Student: The target is prokaryotic phospholipase A2 from Longimycelium tulufanense.

Target sequence: MFSFRMRTAVAALIAAGSLTSLATVQAGAAPEAAPKATCNQNMELRQLVDCVLFQTTMDQFLNYAGGKSFEDKGLIWKTNLCTGVPSDGSYYNFSNACRRHDFGYWNYPTRLRDQSESTRKRVDDRFLADMKDSCTTSNNKPKCLDRAERYYSGVRQLGSLFFKPVRNPREINAANSPTARTLQEAYRQGRL

Starting binder: MFERLEKIVKKDPELYSLFQRVLSIFEKYYKEKGRSIDDLDPDDKFIFFDQFLKAVDFFLRRQ

Backbone model:
Amino acid sequence: MFSFRMRTAVAALIAAGSLTSLATVQAGAAPEAAPKATCNQNMELRQLVDCVLFQTTMDQFLNYAGGKSFEDKGLIWKTNLCTGVPSDGSYYNFSNACRRHDFGYWNYPTRLRDQSESTRKRVDDRFLADMKDSCTTSNNKPKCLDRAERYYSGVRQLGSLFFKPVRNPREINAANSPTARTLQEAYRQGRL
Amino acid sequence: MFERLEKIVKKDPELYSLFQRVLSIFEKYYKEKGRSIDDLDPDDKFIFFDQFLKAVDFFLRRQ
Repeated sequence: MFSFRMRTAVAALIAAGSLTSLATVQAGAAPEAAPKATCNQNMELRQLVDCVLFQTTMDQFLNYAGGKSFEDKGLIWKTNLCTGVPSDGSYYNFSNACRRHDFGYWNYPTRLRDQSESTRKRVDDRFLADMKDSCTTSNNKPKCLDRAERYYSGVRQLGSLFFKPVRNPREINAANSPTARTLQEAYRQGRL
Repeated sequence: MFERLEKIVKKDPELYSLFQRVLSIFEKYYKEKGRSIDDLDPDDKFIFFDQFLKAVDFFLRRQ
């Protein structure tokens, strides 16, 4: 008599671009009809963070990040890009996806006091969508998409360790620690 | 990779504790998929290393 094994797959329901309550934004619109939402200083803080993360194009996000916009609301624009790994390579460039993901991991726990797993999943799903979107210009789209899924899996498994409030965010250097840089160099040189 | 990384970090109790915690989470994930971390390809080992560096950066800088 043979035992049957049930394979339990982690349900990777990608709610990429989790729909927001802002009524006019629609996924799949033509060239840039979609997500022309303008985030502004008068929004409530959660509405503003949600706008910046979920309701802007990547170009709009980068404009806000470059200007360190909404200073009176105290948004945190720190980024380590894709921390311990190359942000880009010969077939991918996740630098901007990593910038927006860092924005989520800084602002939801610290500014909004929201470290819930549901919020973290929404942020991670946006990260996956941003990485996949960047793959549309890749010279090797299947490999780019596979790498995006691997990065997503990493943050899904381990990101809860970092999705936490920081007491003095203005006093923290965004650059990788000297220890992290030493380990990264050892890896690049094949010593790990 | 894991043995060489462990040897580097084991002299620092905080880094070693963090390494063990991150490795345990990673092992559980692959065990649930019927795989061993010893059989990971270089890309999966690279992802582990990335996540461990994020943890190092977080705990050494944000505490």

Tutor: All structures and effects on binding here are model predictions, with nothing measured in the lab.

Student: The first mutant has D to G at position 50 and L to A at position 53. How does it fare?

Tutor: It is predicted to bind worse, with no reliable placement on the target. In the starting binder, D50 hydrogen-bonds to the backbone of target G84, and L53 rests against target A180, L183 and Q184. Smaller residues probably leave that surface uncovered, and glycine may loosen the helix. The start remains the parent sequence.

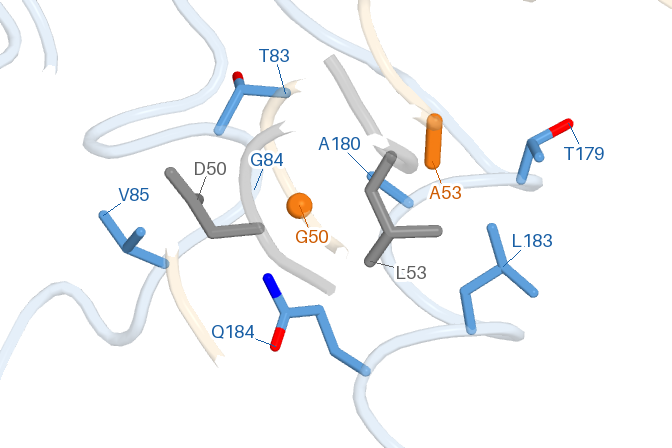
Binder replacements D to G at position 50 and L to A at position 53 near target G84, L183 and Q184, with old side chains gray, new ones orange and target residues blue. Dashes in these pictures mark polar contacts in a single prediction; some don't hold up in repeat predictions, and the text doesn't count them.

Student: What about L to I at position 15, L to M at position 53 and R to L at position 61?

Tutor: The modelled interface improves greatly, and this becomes the parent sequence. I15 settles against target T179, which leucine only grazed, while M53 keeps contact with target L183 and Q184. Position 61, late in the third helix, trades a hydrogen bond to the backbone of target A175 for packing against target W106, V166 and I172. Leucine plausibly suits that nonpolar patch, though the three replacements share the credit.

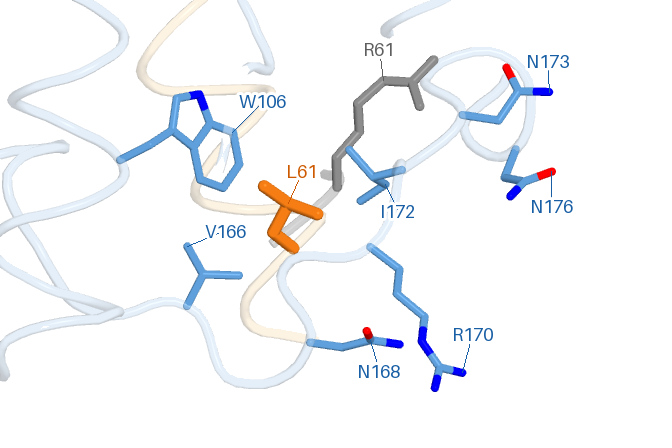
R to L at binder position 61, with target W106, V166 and I172.

Student: And F to R at position 58 with R to N at position 62?

Tutor: That mutant comes out ahead in the prediction, so both are carried forward. F58 lay against target F162 and V166. R58 reaches target W106, still touches F162 and hydrogen-bonds to its backbone, as arginine's long stem and polar tip allow. R62 hardly met the target, whereas N62 hydrogen-bonds to the backbone of target P165. Either new bond may contribute.

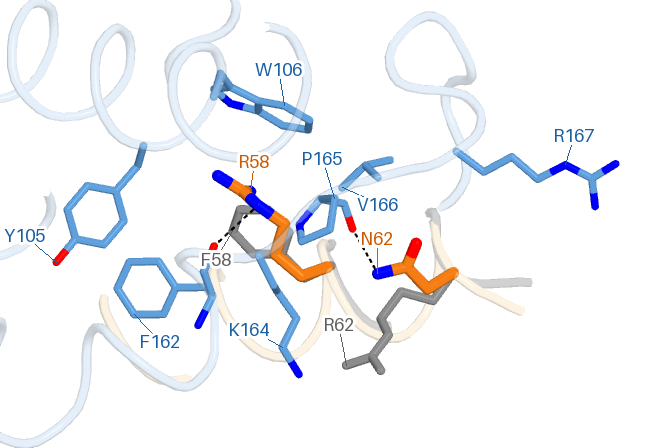
F to R at binder position 58 and R to N at position 62, with target W106, F162 and P165.

Student: Suppose we make F to E at position 49, K to P at position 54 and L to M at position 61.

Tutor: Predicted binding is far worse, and the complex is too uncertain to read new contacts. In the parent sequence, F49 sits against target L183, Y187 and L192, an oily setting for a charge. K54 forms a salt bridge with target D102, which proline would remove while likely distorting the helix. These hazards obscure any effect of M61.

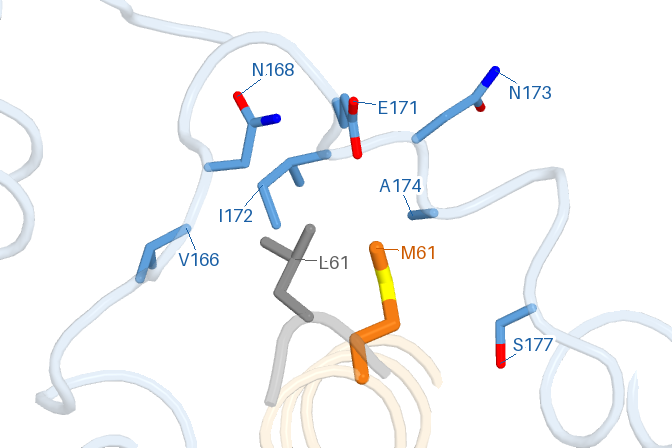
L to M at binder position 61, with target V166, E171 and N173.

Student: Next is I to Q at position 15, E to P at position 27 and R to L at position 58.

Tutor: This set is expected to hurt badly, and no dependable pose emerges. Glutamine puts a polar group where I15 meets target T179, and leucine cannot make R58's hydrogen bond. E27 has no lasting target contact, but proline there could disrupt the binder's second helix.

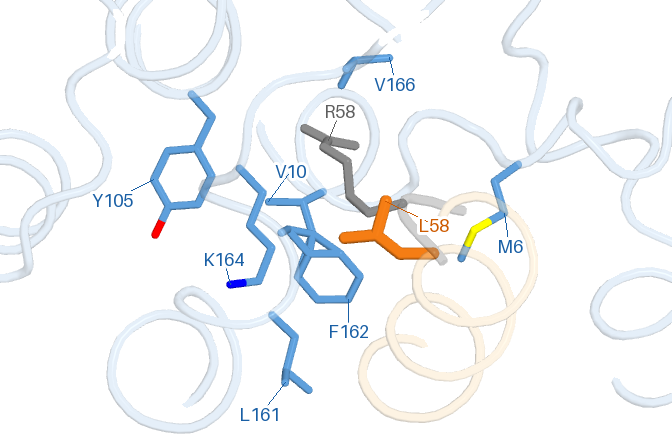
R to L at binder position 58, with target Y105, F162 and V166.

Student: How about I to L at position 8 and D to L at position 43?

Tutor: The prediction is essentially unchanged, so the parent sequence stays. In the first helix, L8 covers target T182 and L183 just as isoleucine did. L43 gives up a hydrogen bond to target Y91 and a salt bridge to target R147, yet still leans on R147. That charge pair seems dispensable here, unless small gains elsewhere offset its loss.

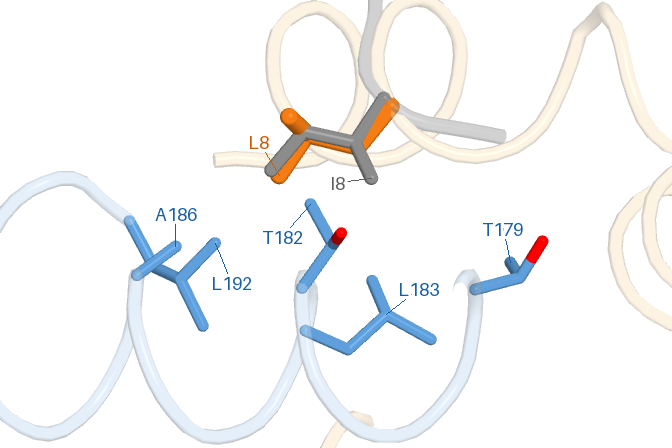
I to L at binder position 8, with target T182 and L183.

Student: What happens with L to A at position 5, D to W at position 41 and D to E at position 43?

Tutor: The modelled interface deteriorates. D41, in a binder loop, formed salt bridges with target R147 and R150, while tryptophan merely lies against R150. A5 still touches target L192, with less side chain to offer. E43 retains aspartate's partners but approaches the like charge of target D88. The lost bridges are a plausible cause, though not an isolated one.

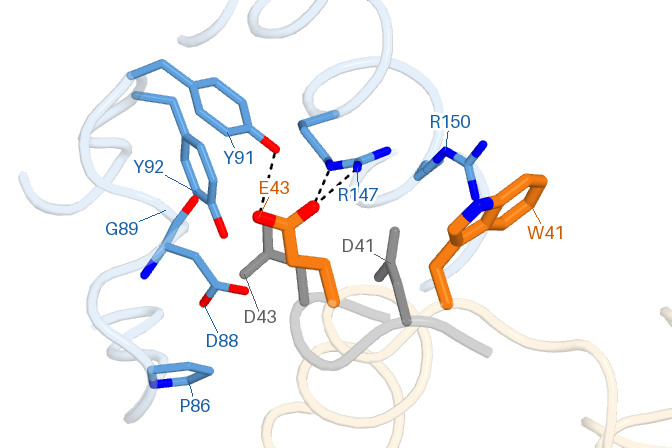
D to W at binder position 41 and D to E at position 43, with target D88, Y91, R147 and R150.

Student: Consider L to E at position 5, I to T at position 47 and L to N at position 61.

Tutor: It falls far behind in the prediction, without a trustworthy binding arrangement. In the parent sequence, L5 meets target L192, I47 meets target R150 and Y151, and L61 meets target W106 and V166. Each replacement makes a greasy contact more polar, probably weakening packing at widely separated sites.

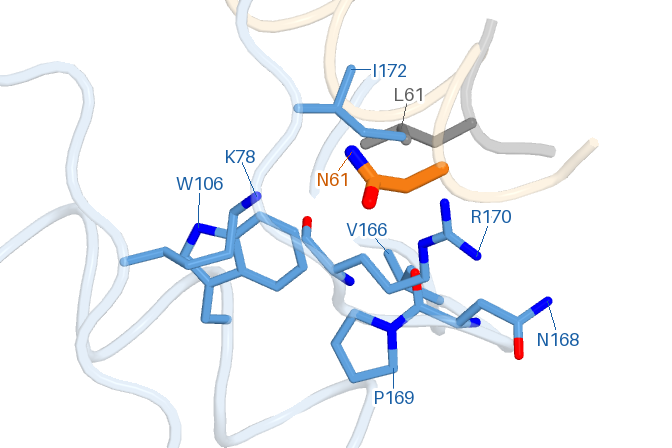
L to N at binder position 61, with target W106, V166 and I172.

Student: And I to L at position 25, I to V at position 47 and A to F at position 55?

Tutor: Together they are expected to hurt. L25 keeps target L158 and L161 but loses Q157, and the shorter V47 keeps target Y151 but loses R150. F55 presses on target L161 and F162, which alanine scarcely reached, yet that does not rescue the mutant. Side-chain shape may matter as much as oiliness.

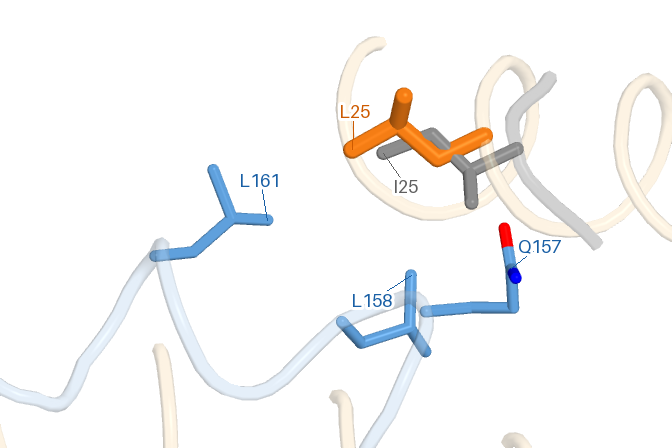
I to L at binder position 25, with target Q157, L158 and L161.

Student: What of K to P at position 54 with N to D at position 62?

Tutor: It is predicted to bind much worse, and its position on the target is unresolved. Proline cannot reproduce K54's bridge to target D102 and lacks the backbone NH that a helix needs. Aspartate's side chain, unlike asparagine's, cannot donate a hydrogen bond to the backbone of target P165. Either could be responsible.

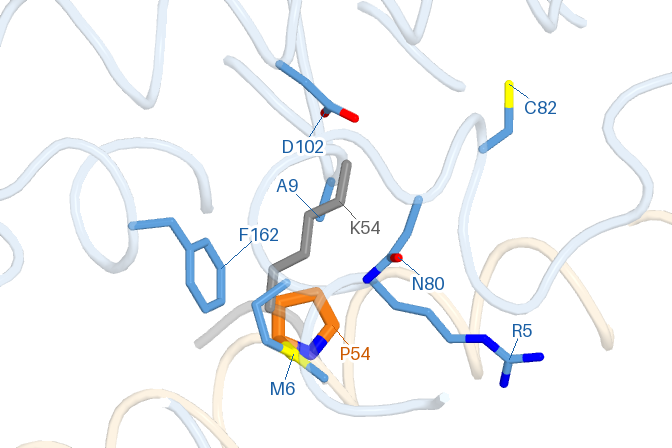
K to P at binder position 54, with target N80, D102 and F162.

Student: Then take F to K at position 49 and K to M at position 54.

Tutor: The modelled interface deteriorates sharply. K49 touches target L192 and hydrogen-bonds to its backbone, but abandons target T83, L183 and Y187. M54 loses target D102 and F162 and only brushes N80 and H101. Methionine suits helices, so this time the lost contacts are a likelier explanation than a bent backbone.

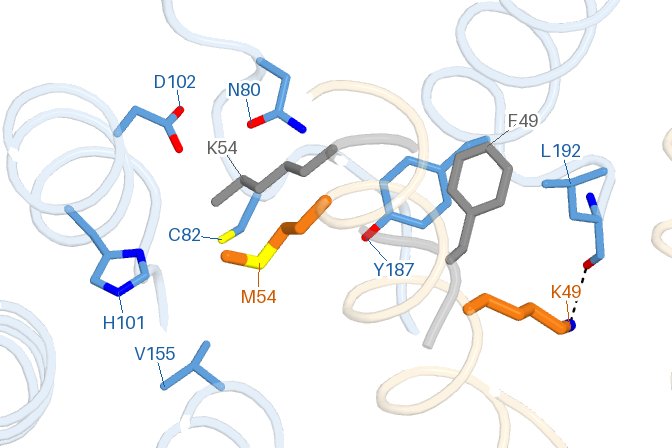
F to K at binder position 49 and K to M at position 54, with target D102, Y187 and L192.

Student: How does the mutant with D to E at position 43, D to N at position 50 and Q to A at position 51 do?

Tutor: It is predicted to bind better and becomes the parent sequence. E43 keeps target Y91 and R147, and its extra length reaches P86. Position 50 exchanges hydrogen bonds to target N80, T83 and Y151 for packing and a backbone hydrogen bond at target L81. A51 loses target V155 but retains L158 and F162, and binder F52 and A55 gain packing. A snugger fit is possible, but no single replacement can be credited, and E43 also appeared in a mutant that fell behind.

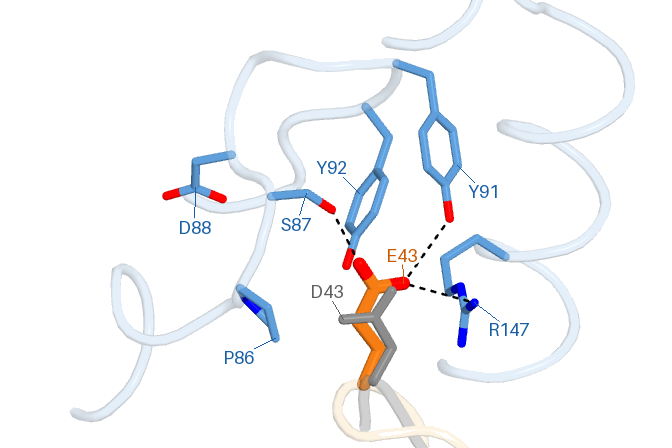
D to E at binder position 43, with target P86, Y91 and R147.

Student: What about F to Y at position 46, R to Y at position 58 and L to F at position 61?

Tutor: That comes out far behind in the prediction. Y46 keeps target Y187 but exchanges L81 and V85 for P86. Y58 holds only target F162, without the backbone hydrogen bond, and F61 touches only target I172. Neither reaches target W106 or V166 any longer, suggesting that these rigid rings fit the patch poorly.

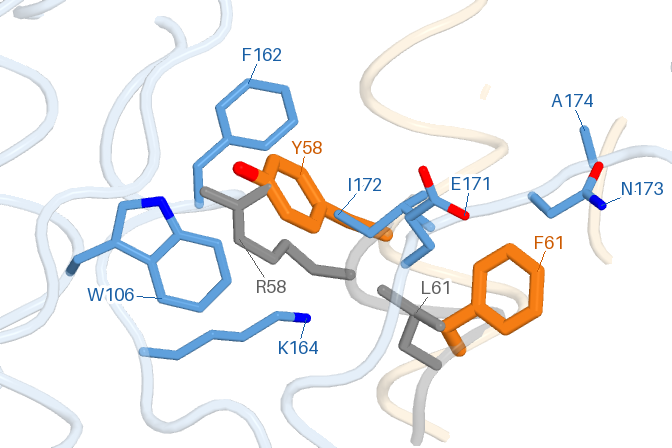
R to Y at binder position 58 and L to F at position 61, with target W106, F162 and I172.

Student: And I to M at position 47, F to W at position 49 and M to D at position 53?

Tutor: Binding is predicted to be worse. M47 keeps isoleucine's partners, and W49 adds target L183 to Y187 and L192. D53 hydrogen-bonds to target Q184 but gives up packing against target L81 and L183. I suspect that trade, although the other replacements could contribute.

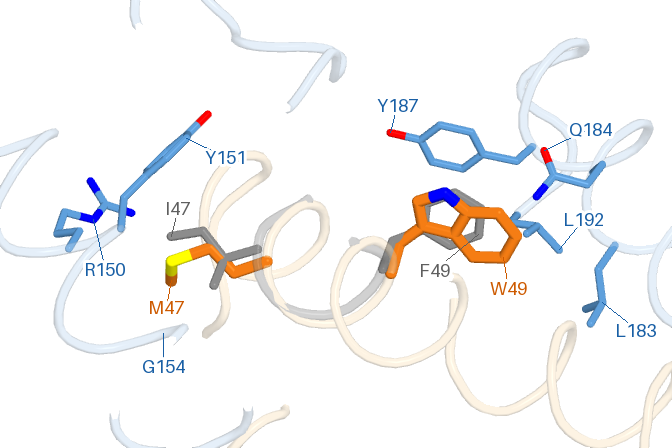
I to M at binder position 47 and F to W at position 49, with target R150, Y151, L183 and Y187.

Student: What follows from L to D at position 5 and E to D at position 43?

Tutor: They are expected to hurt greatly, and the binder shifts on the target. D5 leaves target L192 for a salt bridge with R191, while binder M1, V9 and D12 lose contacts too. D43 keeps target R147 but loses P86 and Y91. Since earlier parent sequences carried D43, the charge at position 5 is the likelier culprit.

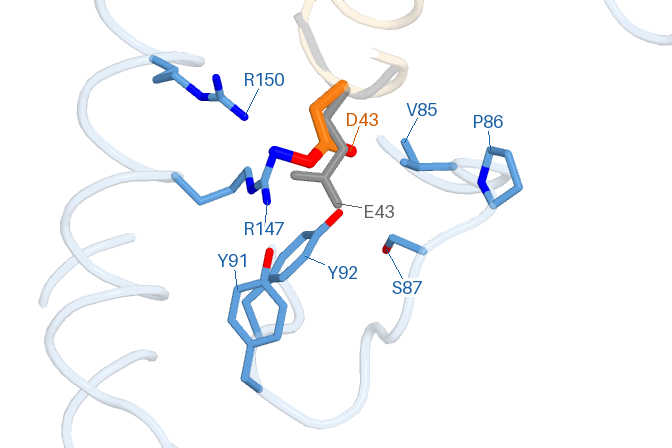
E to D at binder position 43, with target P86, Y91 and R147.

Student: Which design is best overall?

Tutor: The one carrying I15, E43, N50, A51, M53, R58, L61 and N62. It is predicted to bind far better than the start, with a confidently modelled interface.

Final binder: MFERLEKIVKKDPEIYSLFQRVLSIFEKYYKEKGRSIDDLDPEDKFIFFNAFMKAVDRFLLNQ

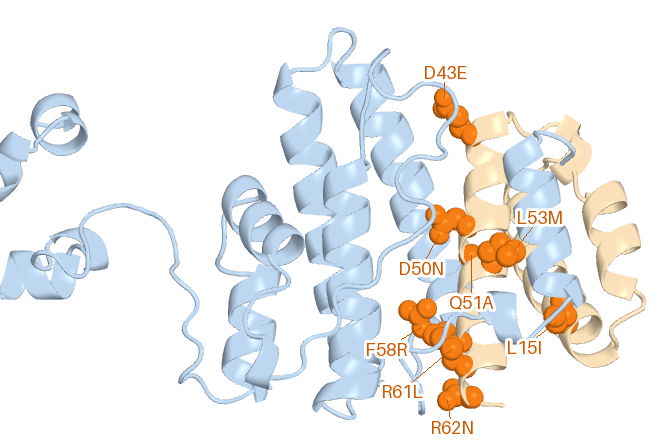
The whole final complex, with the target pale blue, the binder pale orange and side chains that differ from the start as orange spheres.

Student: So what does this target want from a binder?

Tutor: With the caution that replacements always come in groups, the predictions favor nonpolar side chains at binder positions 5, 8, 46, 49 and 53, covering target L81, L183, Y187 and L192. They also favor I25 and a small A51 against target L158, I47 against target Y151, and L61 against target W106 and V166.

Around this packing, they favor acidic D41 and D44 facing target R147 and R150, K54 paired with target D102, and R58 and N62 hydrogen-bonding to the target's backbone. Position 43 appears more tolerant.

They argue against prolines within helices, charges at positions 5, 49 and 53, and aromatic rings at 58 and 61 together. A new hydrogen bond or salt bridge does not appear to repay the loss of well-fitted nonpolar packing.